Interviewer: The target is a DUF1330 domain-containing protein from Paenibacillus, with this sequence: MSAYVIFIREHSHDPEELRIYSQKAPGGLAGHPVTPLAVYGTHEVIEGPAIEGAAILEFPSIEAAKVWYYSPAYQDAVQHRLRGGTYRGIIVEGVSAAASE

The starting binder is a nanobody: EVQLVESGGGLVQPGGSLRLSCAASGRSFSLMYMAWYRQAPGKGRELVAGISYEGRTKYADSVKGRFTISRDNAKNTLYLQMNSLRPEDTAVYYCAAFVTDLDTPNSEEPNLGFYWGQGTLVTVSS

A model of the two together, with the target as the first chain:
Amino acid sequence: MSAYVIFIREHSHDPEELRIYSQKAPGGLAGHPVTPLAVYGTHEVIEGPAIEGAAILEFPSIEAAKVWYYSPAYQDAVQHRLRGGTYRGIIVEGVSAAASE
Amino acid sequence: EVQLVESGGGLVQPGGSLRLSCAASGRSFSLMYMAWYRQAPGKGRELVAGISYEGRTKYADSVKGRFTISRDNAKNTLYLQMNSLRPEDTAVYYCAAFVTDLDTPNSEEPNLGFYWGQGTLVTVSS
Repeated sequence: MSAYVIFIREHSHDPEELRIYSQKAPGGLAGHPVTPLAVYGTHEVIEGPAIEGAAILEFPSIEAAKVWYYSPAYQDAVQHRLRGGTYRGIIVEGVSAAASE
Repeated sequence: EVQLVESGGGLVQPGGSLRLSCAASGRSFSLMYMAWYRQAPGKGRELVAGISYEGRTKYADSVKGRFTISRDNAKNTLYLQMNSLRPEDTAVYYCAAFVTDLDTPNSEEPNLGFYWGQGTLVTVSS
């Protein structure tokens, strides 16, 4: 089953921490089977409170997503994201029949 | 705002070689992480190889020892040297990059973007 990591940035607090995250986080992807689908591009809020942006990363499984998220390289980067802003983050399983292979 | 343009695809016989290039263009950017993905007909995109801003590389198991990723920061260009090509390597190859904007500090959003190229077709067949 494909899995999707979704990050929603609700508020930014510290631009310098977010800048550091932006410099570190891409290196944490090396060697992981990730396909970025959305990375803080243009968005519209159609329900609920305002947000600042969202990212969606596709992995081949929930386990692959967890291996990446909890990897030492990403965990080093993510501390800056969490100091720099307020986010919601989830991993959600995709539908299997449409995502064969 | 950043464009990635692949070139170097084509038809090659099994055992042959090709070198793909991907040129990045745009205004005031830095390429933090670059990668090659490929998509065979009827399949999803898969990571082939990636290279960090520090030059660290990783490869999919299916291409280790045959493919070499490299980058030329002066030309903002990514390369993929593909040797010992097999019919299973037939796919559209896409350049991808995480990019930071050099001119504008992000006051409310990360200044990180992700871009895909349009792809270049590689066909490995007799």

How does it sit on the target?

Designer: The structures and every effect on binding come from computational prediction, with nothing measured. Numbering is sequential along each chain. The binder's Met32 and Tyr33 in CDR1, with Phe98 and Leu112 in CDR3, gather around the target's helical Pro26. Binder Phe98 and Phe114 cover target Pro36 and Val39 on a strand, and framework Tyr37 hydrogen-bonds to the backbone of target Val34.

Interviewer: The first step pairs Y33S with E108T. What happens?

Designer: Tyr33 rests against the target's Pro26, Leu29 and Ala30, while the backbone of Glu108 in CDR3 hydrogen-bonds to target Ser12. The pair is predicted to impair binding, and no reliable pose emerges. Serine may cover that nonpolar patch poorly, but either mutation could be responsible.

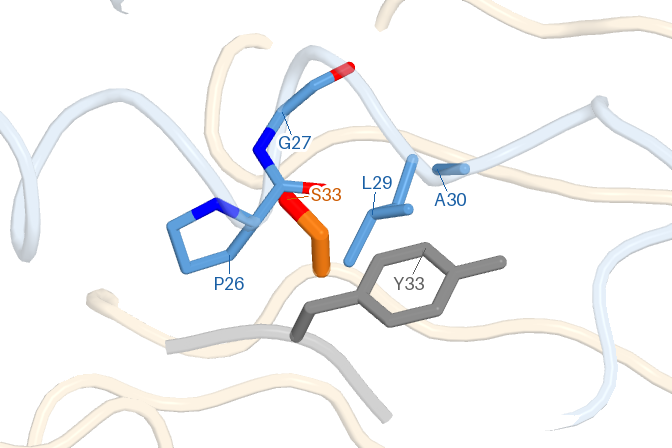
Y33S beside target Pro26, Gly27, Leu29 and Ala30, with the old side chain gray, the new one orange and target residues blue. Only one of the repeated predictions is pictured each time, with dashes for its possible hydrogen bonds; only those that persist from model to model count as bonds in the text.

Interviewer: What about S52H with L112T?

Designer: Ser52 in CDR2 grazes target Gly27, and Leu112 lies against target Ser22 and Pro26. This variant is predicted to bind far more weakly, and its placement is uncertain. Histidine might crowd the helix, or threonine might offer too little nonpolar surface.

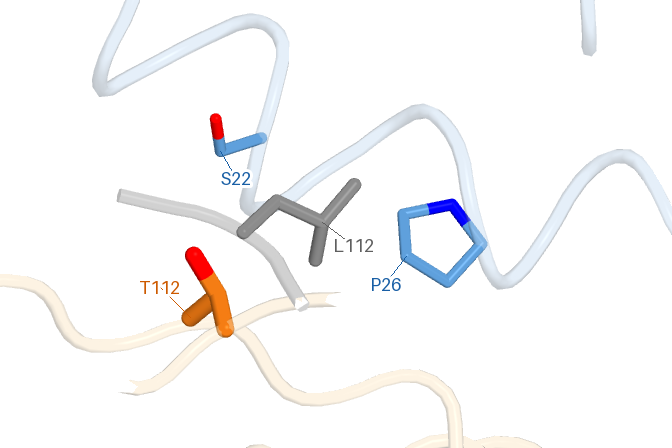
L112T laid onto the earlier pose, near target Ser22 and Pro26.

Interviewer: And L112S alone?

Designer: It replaces the same leucine against target Ser22 and Pro26, and is predicted to impair binding severely. There is no dependable pose, but a lone mutation doing this suggests that position 112 needs hydrophobic bulk, which also fits the threonine result.

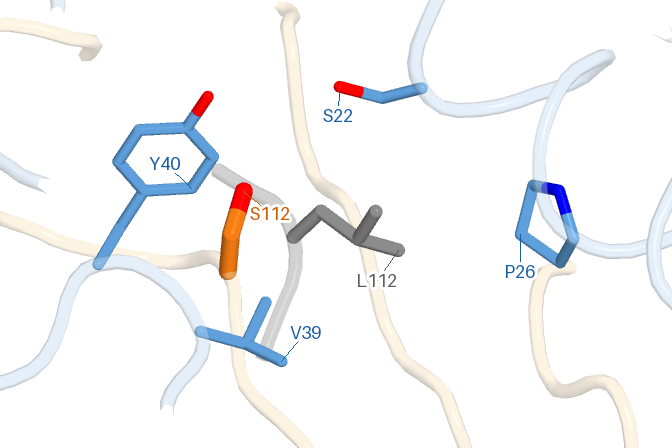
L112S laid onto the earlier pose, with target Ser22, Pro26, Val39 and Tyr40.

Interviewer: How does Y33R fare?

Designer: Arginine takes the place of the ring covering target Pro26, Leu29 and Ala30. The variant is predicted to bind much more weakly. Its contacts are unresolved, though those target side chains plausibly offer nothing to compensate for burying a charge.

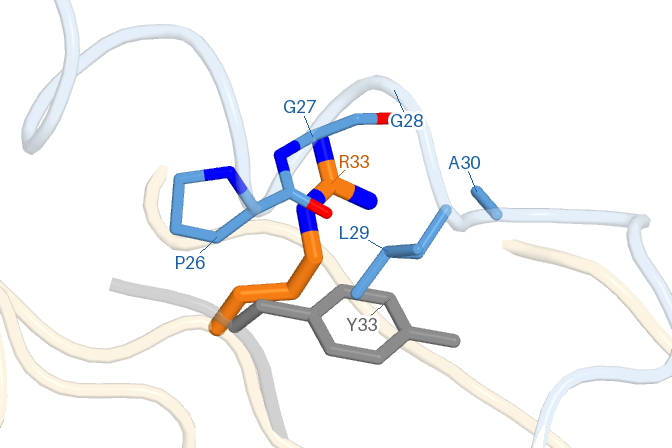
Y33R laid onto the earlier pose, along target Pro26 through Ala30.

Interviewer: What does F114S do?

Designer: Phe114 sits over the target's Pro36 and Val39. Serine there is predicted to impair binding greatly, leaving no trustworthy pose. A small hydroxyl side chain probably cannot shield those hydrophobic residues from water as a phenyl ring does.

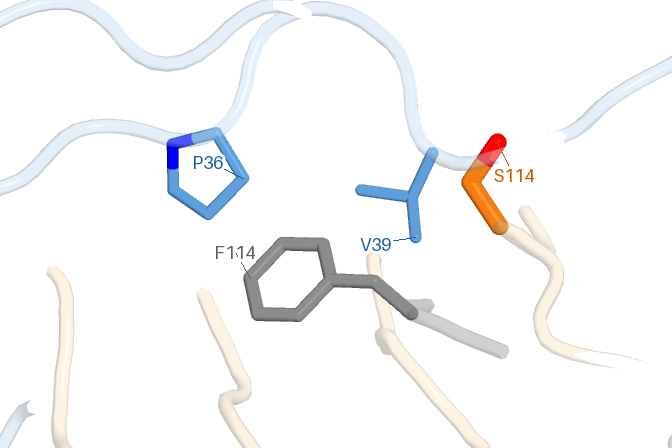
F114S with target Pro36 and Val39.

Interviewer: And Y33L?

Designer: Again the starting point is tyrosine against target Pro26, Leu29 and Ala30. Predicted binding is essentially unchanged. Leucine reaches the same residues, suggesting that nonpolar coverage matters more than aromaticity or the hydroxyl. The starting design remains the current lead.

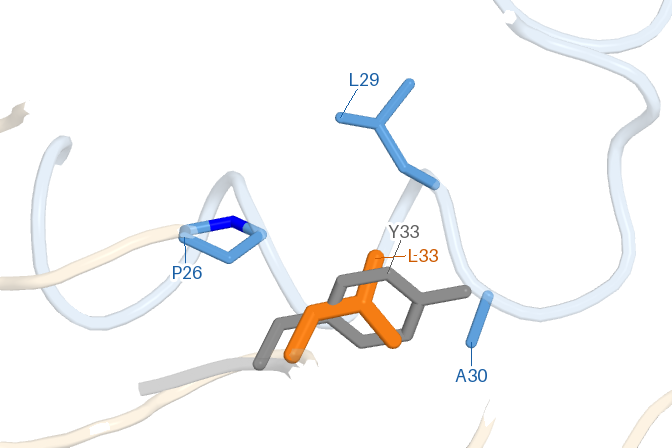
Y33L with target Pro26, Leu29 and Ala30.

Interviewer: What happens with F114Y?

Designer: This adds a hydroxyl to the ring resting on target Pro36 and Val39. The variant is predicted to bind far more weakly, and cannot be placed with confidence. The site may lack room or a hydrogen-bond partner for that hydroxyl. Together with serine, it suggests a poor tolerance for polar groups.

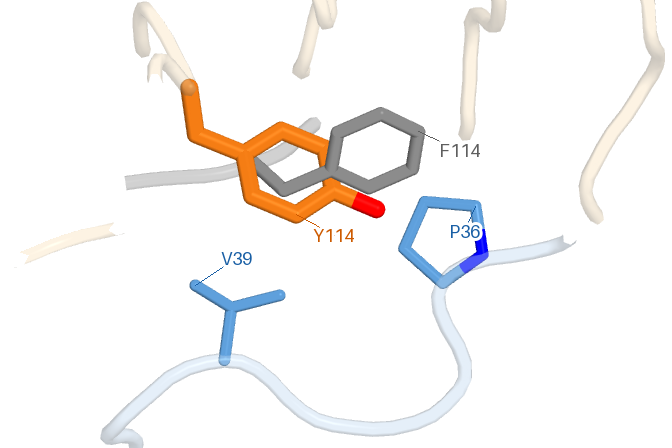
F114Y with target Pro36 and Val39.

Interviewer: How about Y33D?

Designer: Aspartate replaces the tyrosine on the target's Pro26, Leu29 and Ala30, and is predicted to impair binding sharply. No credible pose results. Since both charges fare badly and leucine is tolerated, the patch seems to want a hydrophobic partner.

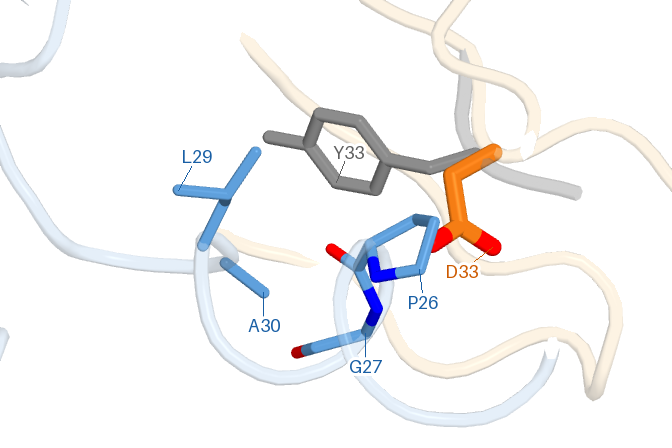
Y33D laid onto the earlier pose, near target Pro26, Gly27, Leu29 and Ala30.

Interviewer: The next step combines E108M and E109D. What comes of it?

Designer: Glu108 has its backbone bond to target Ser12, and Glu109 lies against target Arg9, forming a salt bridge. Together the mutations are predicted to impair binding. Aspartate keeps the charge with less reach, while methionine removes a charge, but without a reliable pose or separate variants the cause stays open.

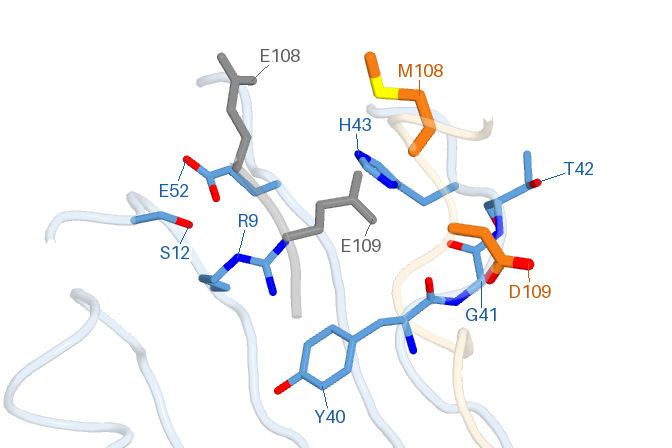
E108M and E109D laid onto the earlier pose, with target residues including Arg9, Ser12, Tyr40 and Glu52.

Interviewer: And S52T?

Designer: Ser52 only brushes target Gly27. Threonine leaves predicted binding about where it was. It skims target Ala30 instead, while binder Lys58 loses its contact with that alanine. These look like minor shifts in light contacts, and the current lead keeps serine.

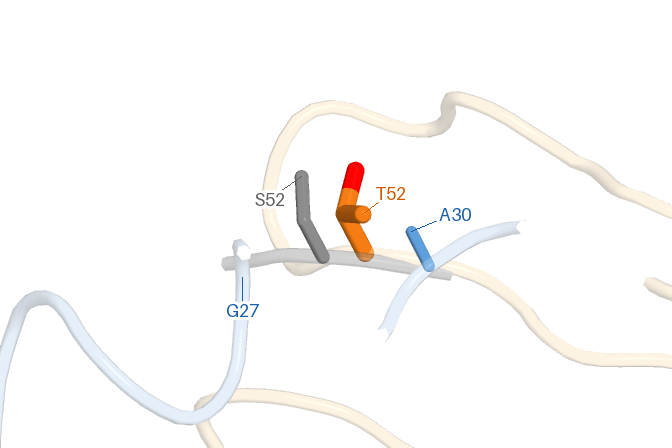
S52T with target Gly27 and Ala30.

Interviewer: What does E109V do?

Designer: It replaces the glutamate that pairs with target Arg9, and is predicted to improve binding. Val109 settles against the target's helical Leu18, and neighboring binder Pro110 gains contact with that leucine too. This hydrophobic packing may be worth more than a salt bridge that competes with water. The variant becomes the current lead.

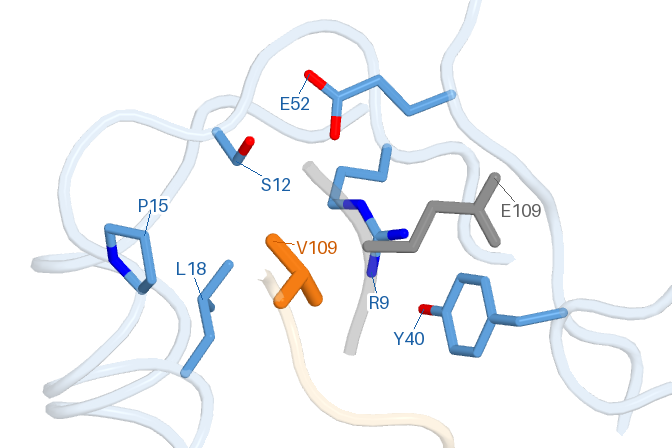
E109V with target residues including Arg9, Pro15 and Leu18.

Interviewer: On that background, what about K58G?

Designer: Lys58 in CDR2 leans on Gly31 in a target loop. With glycine, the design is predicted to bind much more tightly. Gly58 makes only glancing contact with that residue, so the contacts do not explain the gain. Removing a long charged side chain or freeing the backbone might help CDR2 settle. K58G joins E109V in the current lead.

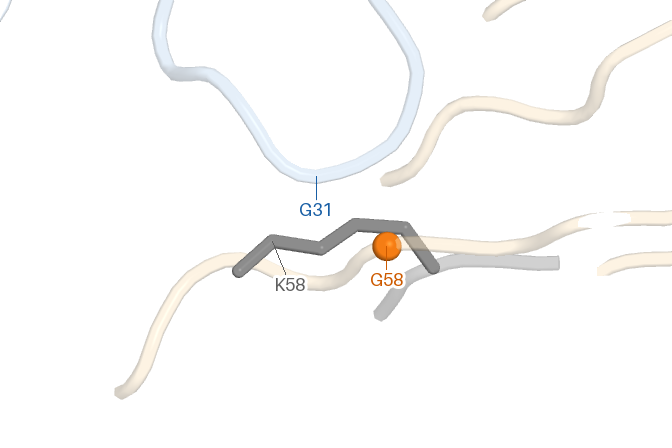
K58G with target Gly31.

Interviewer: How does N106E fare?

Designer: Asn106 in CDR3 lightly touches target Pro15, Glu16 and Arg19. The mutation is predicted to make no real difference to binding. Glu106 still skims target Pro15 and Arg19, and binder Pro105 gains a backbone hydrogen bond to that arginine. The side chain seems too loosely engaged to matter, and asparagine stays.

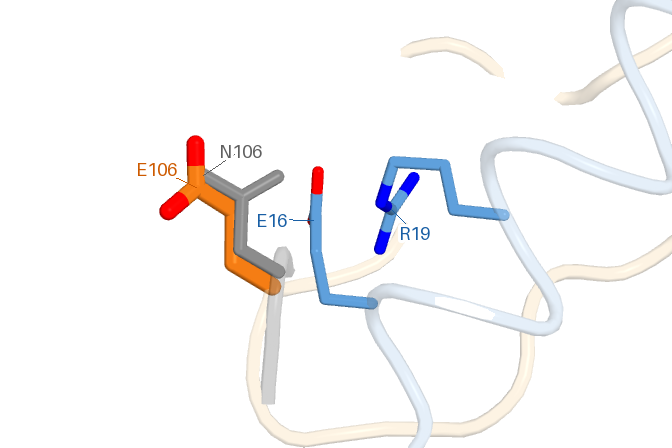
N106E with target Glu16 and Arg19.

Interviewer: And M32P?

Designer: Met32 lies against target Gln23 and Pro26. Proline is predicted to improve binding. It keeps only the Pro26 contact, but binder Tyr33 now reaches target Gly27, and the backbones of binder Pro105 and Glu108 bond to target Arg19. Binder Leu112 meanwhile leaves target Pro26. A compact, rigid residue in CDR1 may let the whole binder seat differently. M32P is carried forward.

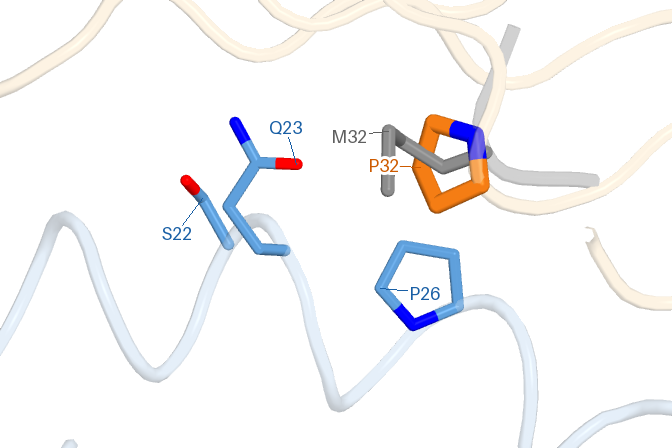
M32P with target Ser22, Gln23 and Pro26.

Interviewer: What does N106E do in this setting?

Designer: Asn106 now rests on target Arg19 and bonds to it through its backbone. Predicted binding again holds about level. Glu106 gives up those contacts and sits near the like charge of target Glu16, so the contacts do not explain why it costs so little. The current lead keeps Asn106.

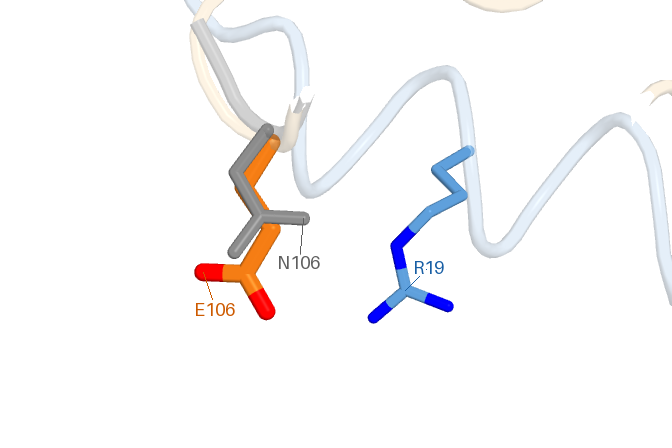
N106E with target Arg19.

Interviewer: What about T57S with T100V?

Designer: Thr57 in CDR2 grazes target Ala30 and Gly31, and Thr100 in CDR3 just reaches target Ser22 and Gln23. The variant is predicted to bind more tightly. Ser57 stays marginal beside target Ala30, whereas Val100 fits snugly against Ser22 and Gln23 on the target helix. Trading a hydroxyl for a methyl may favor that packing, although neither mutation is isolated. Both enter the current lead.

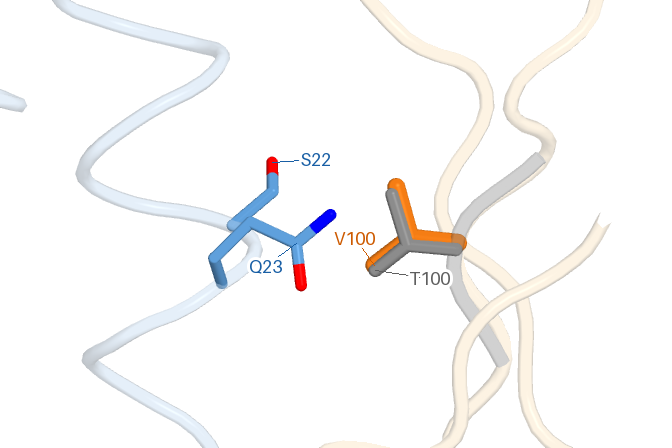
T100V with target Ser22 and Gln23.

Interviewer: And P32L with E108D?

Designer: Pro32 contacts target Pro26, and the backbone of Glu108 bonds to target Arg19. The combination is predicted to impair binding heavily. Leu32 still meets target Pro26, as binder Leu112 does once more, while Asp108 exchanges the hydrogen bond for contact with target Pro15. Binder Ser30 loses a hydrogen bond to target Gln23, and binder Tyr33 and Val100 part from target Gly27 and Ser22, respectively. The binder seems to shift on the helix, and either mutation could be the cause. Neither is kept.

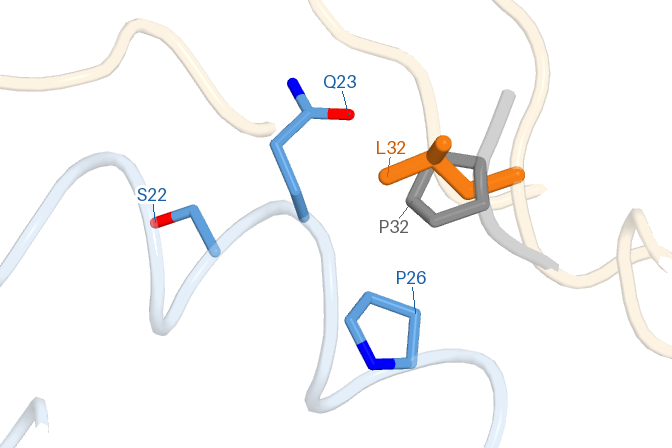
P32L with target Ser22, Gln23 and Pro26.

Interviewer: Which design comes out best overall?

Designer: The one carrying M32P, T57S, K58G, T100V and E109V. It is predicted to bind far more tightly than the start, with a confidently modelled interface. Its sequence is: EVQLVESGGGLVQPGGSLRLSCAASGRSFSLPYMAWYRQAPGKGRELVAGISYEGRSGYADSVKGRFTISRDNAKNTLYLQMNSLRPEDTAVYYCAAFVVDLDTPNSEVPNLGFYWGQGTLVTVSS

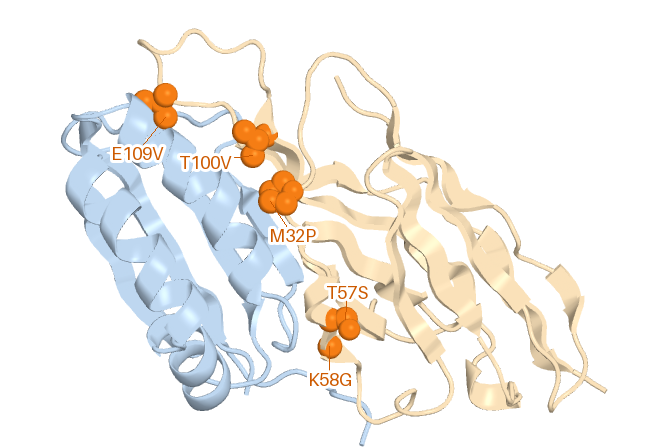
The whole final complex, with the target pale blue, the binder pale orange and side chains that differ from the start as orange spheres.

Interviewer: So what does this target want from a binder?

Designer: The predictions favor hydrophobic cover across its helical surface and the adjoining strand. That means tyrosine or leucine at binder position 33 over target Pro26, Leu29 and Ala30, phenylalanine at 114 over target Pro36 and Val39, and leucine at 112, which ends up against that valine. Binder Phe98 spans both patches, though no step varies it. Valine suits 109, beside target Leu18, and Val100 is favored in company with Ser57.

They also favor proline at 32 and glycine at 58, perhaps for how the loops then sit. Around the packing, the CDR3 backbone bonds to target Arg19, binder Ser30 to target Gln23, and binder Tyr37 and Arg56 to the target backbone. The predictions argue against a charge at 33, a small polar residue at 112, and serine or even tyrosine at 114. Every variant that changes Glu108 is also predicted to bind more weakly, but each carries a second mutation, so that caution is less certain.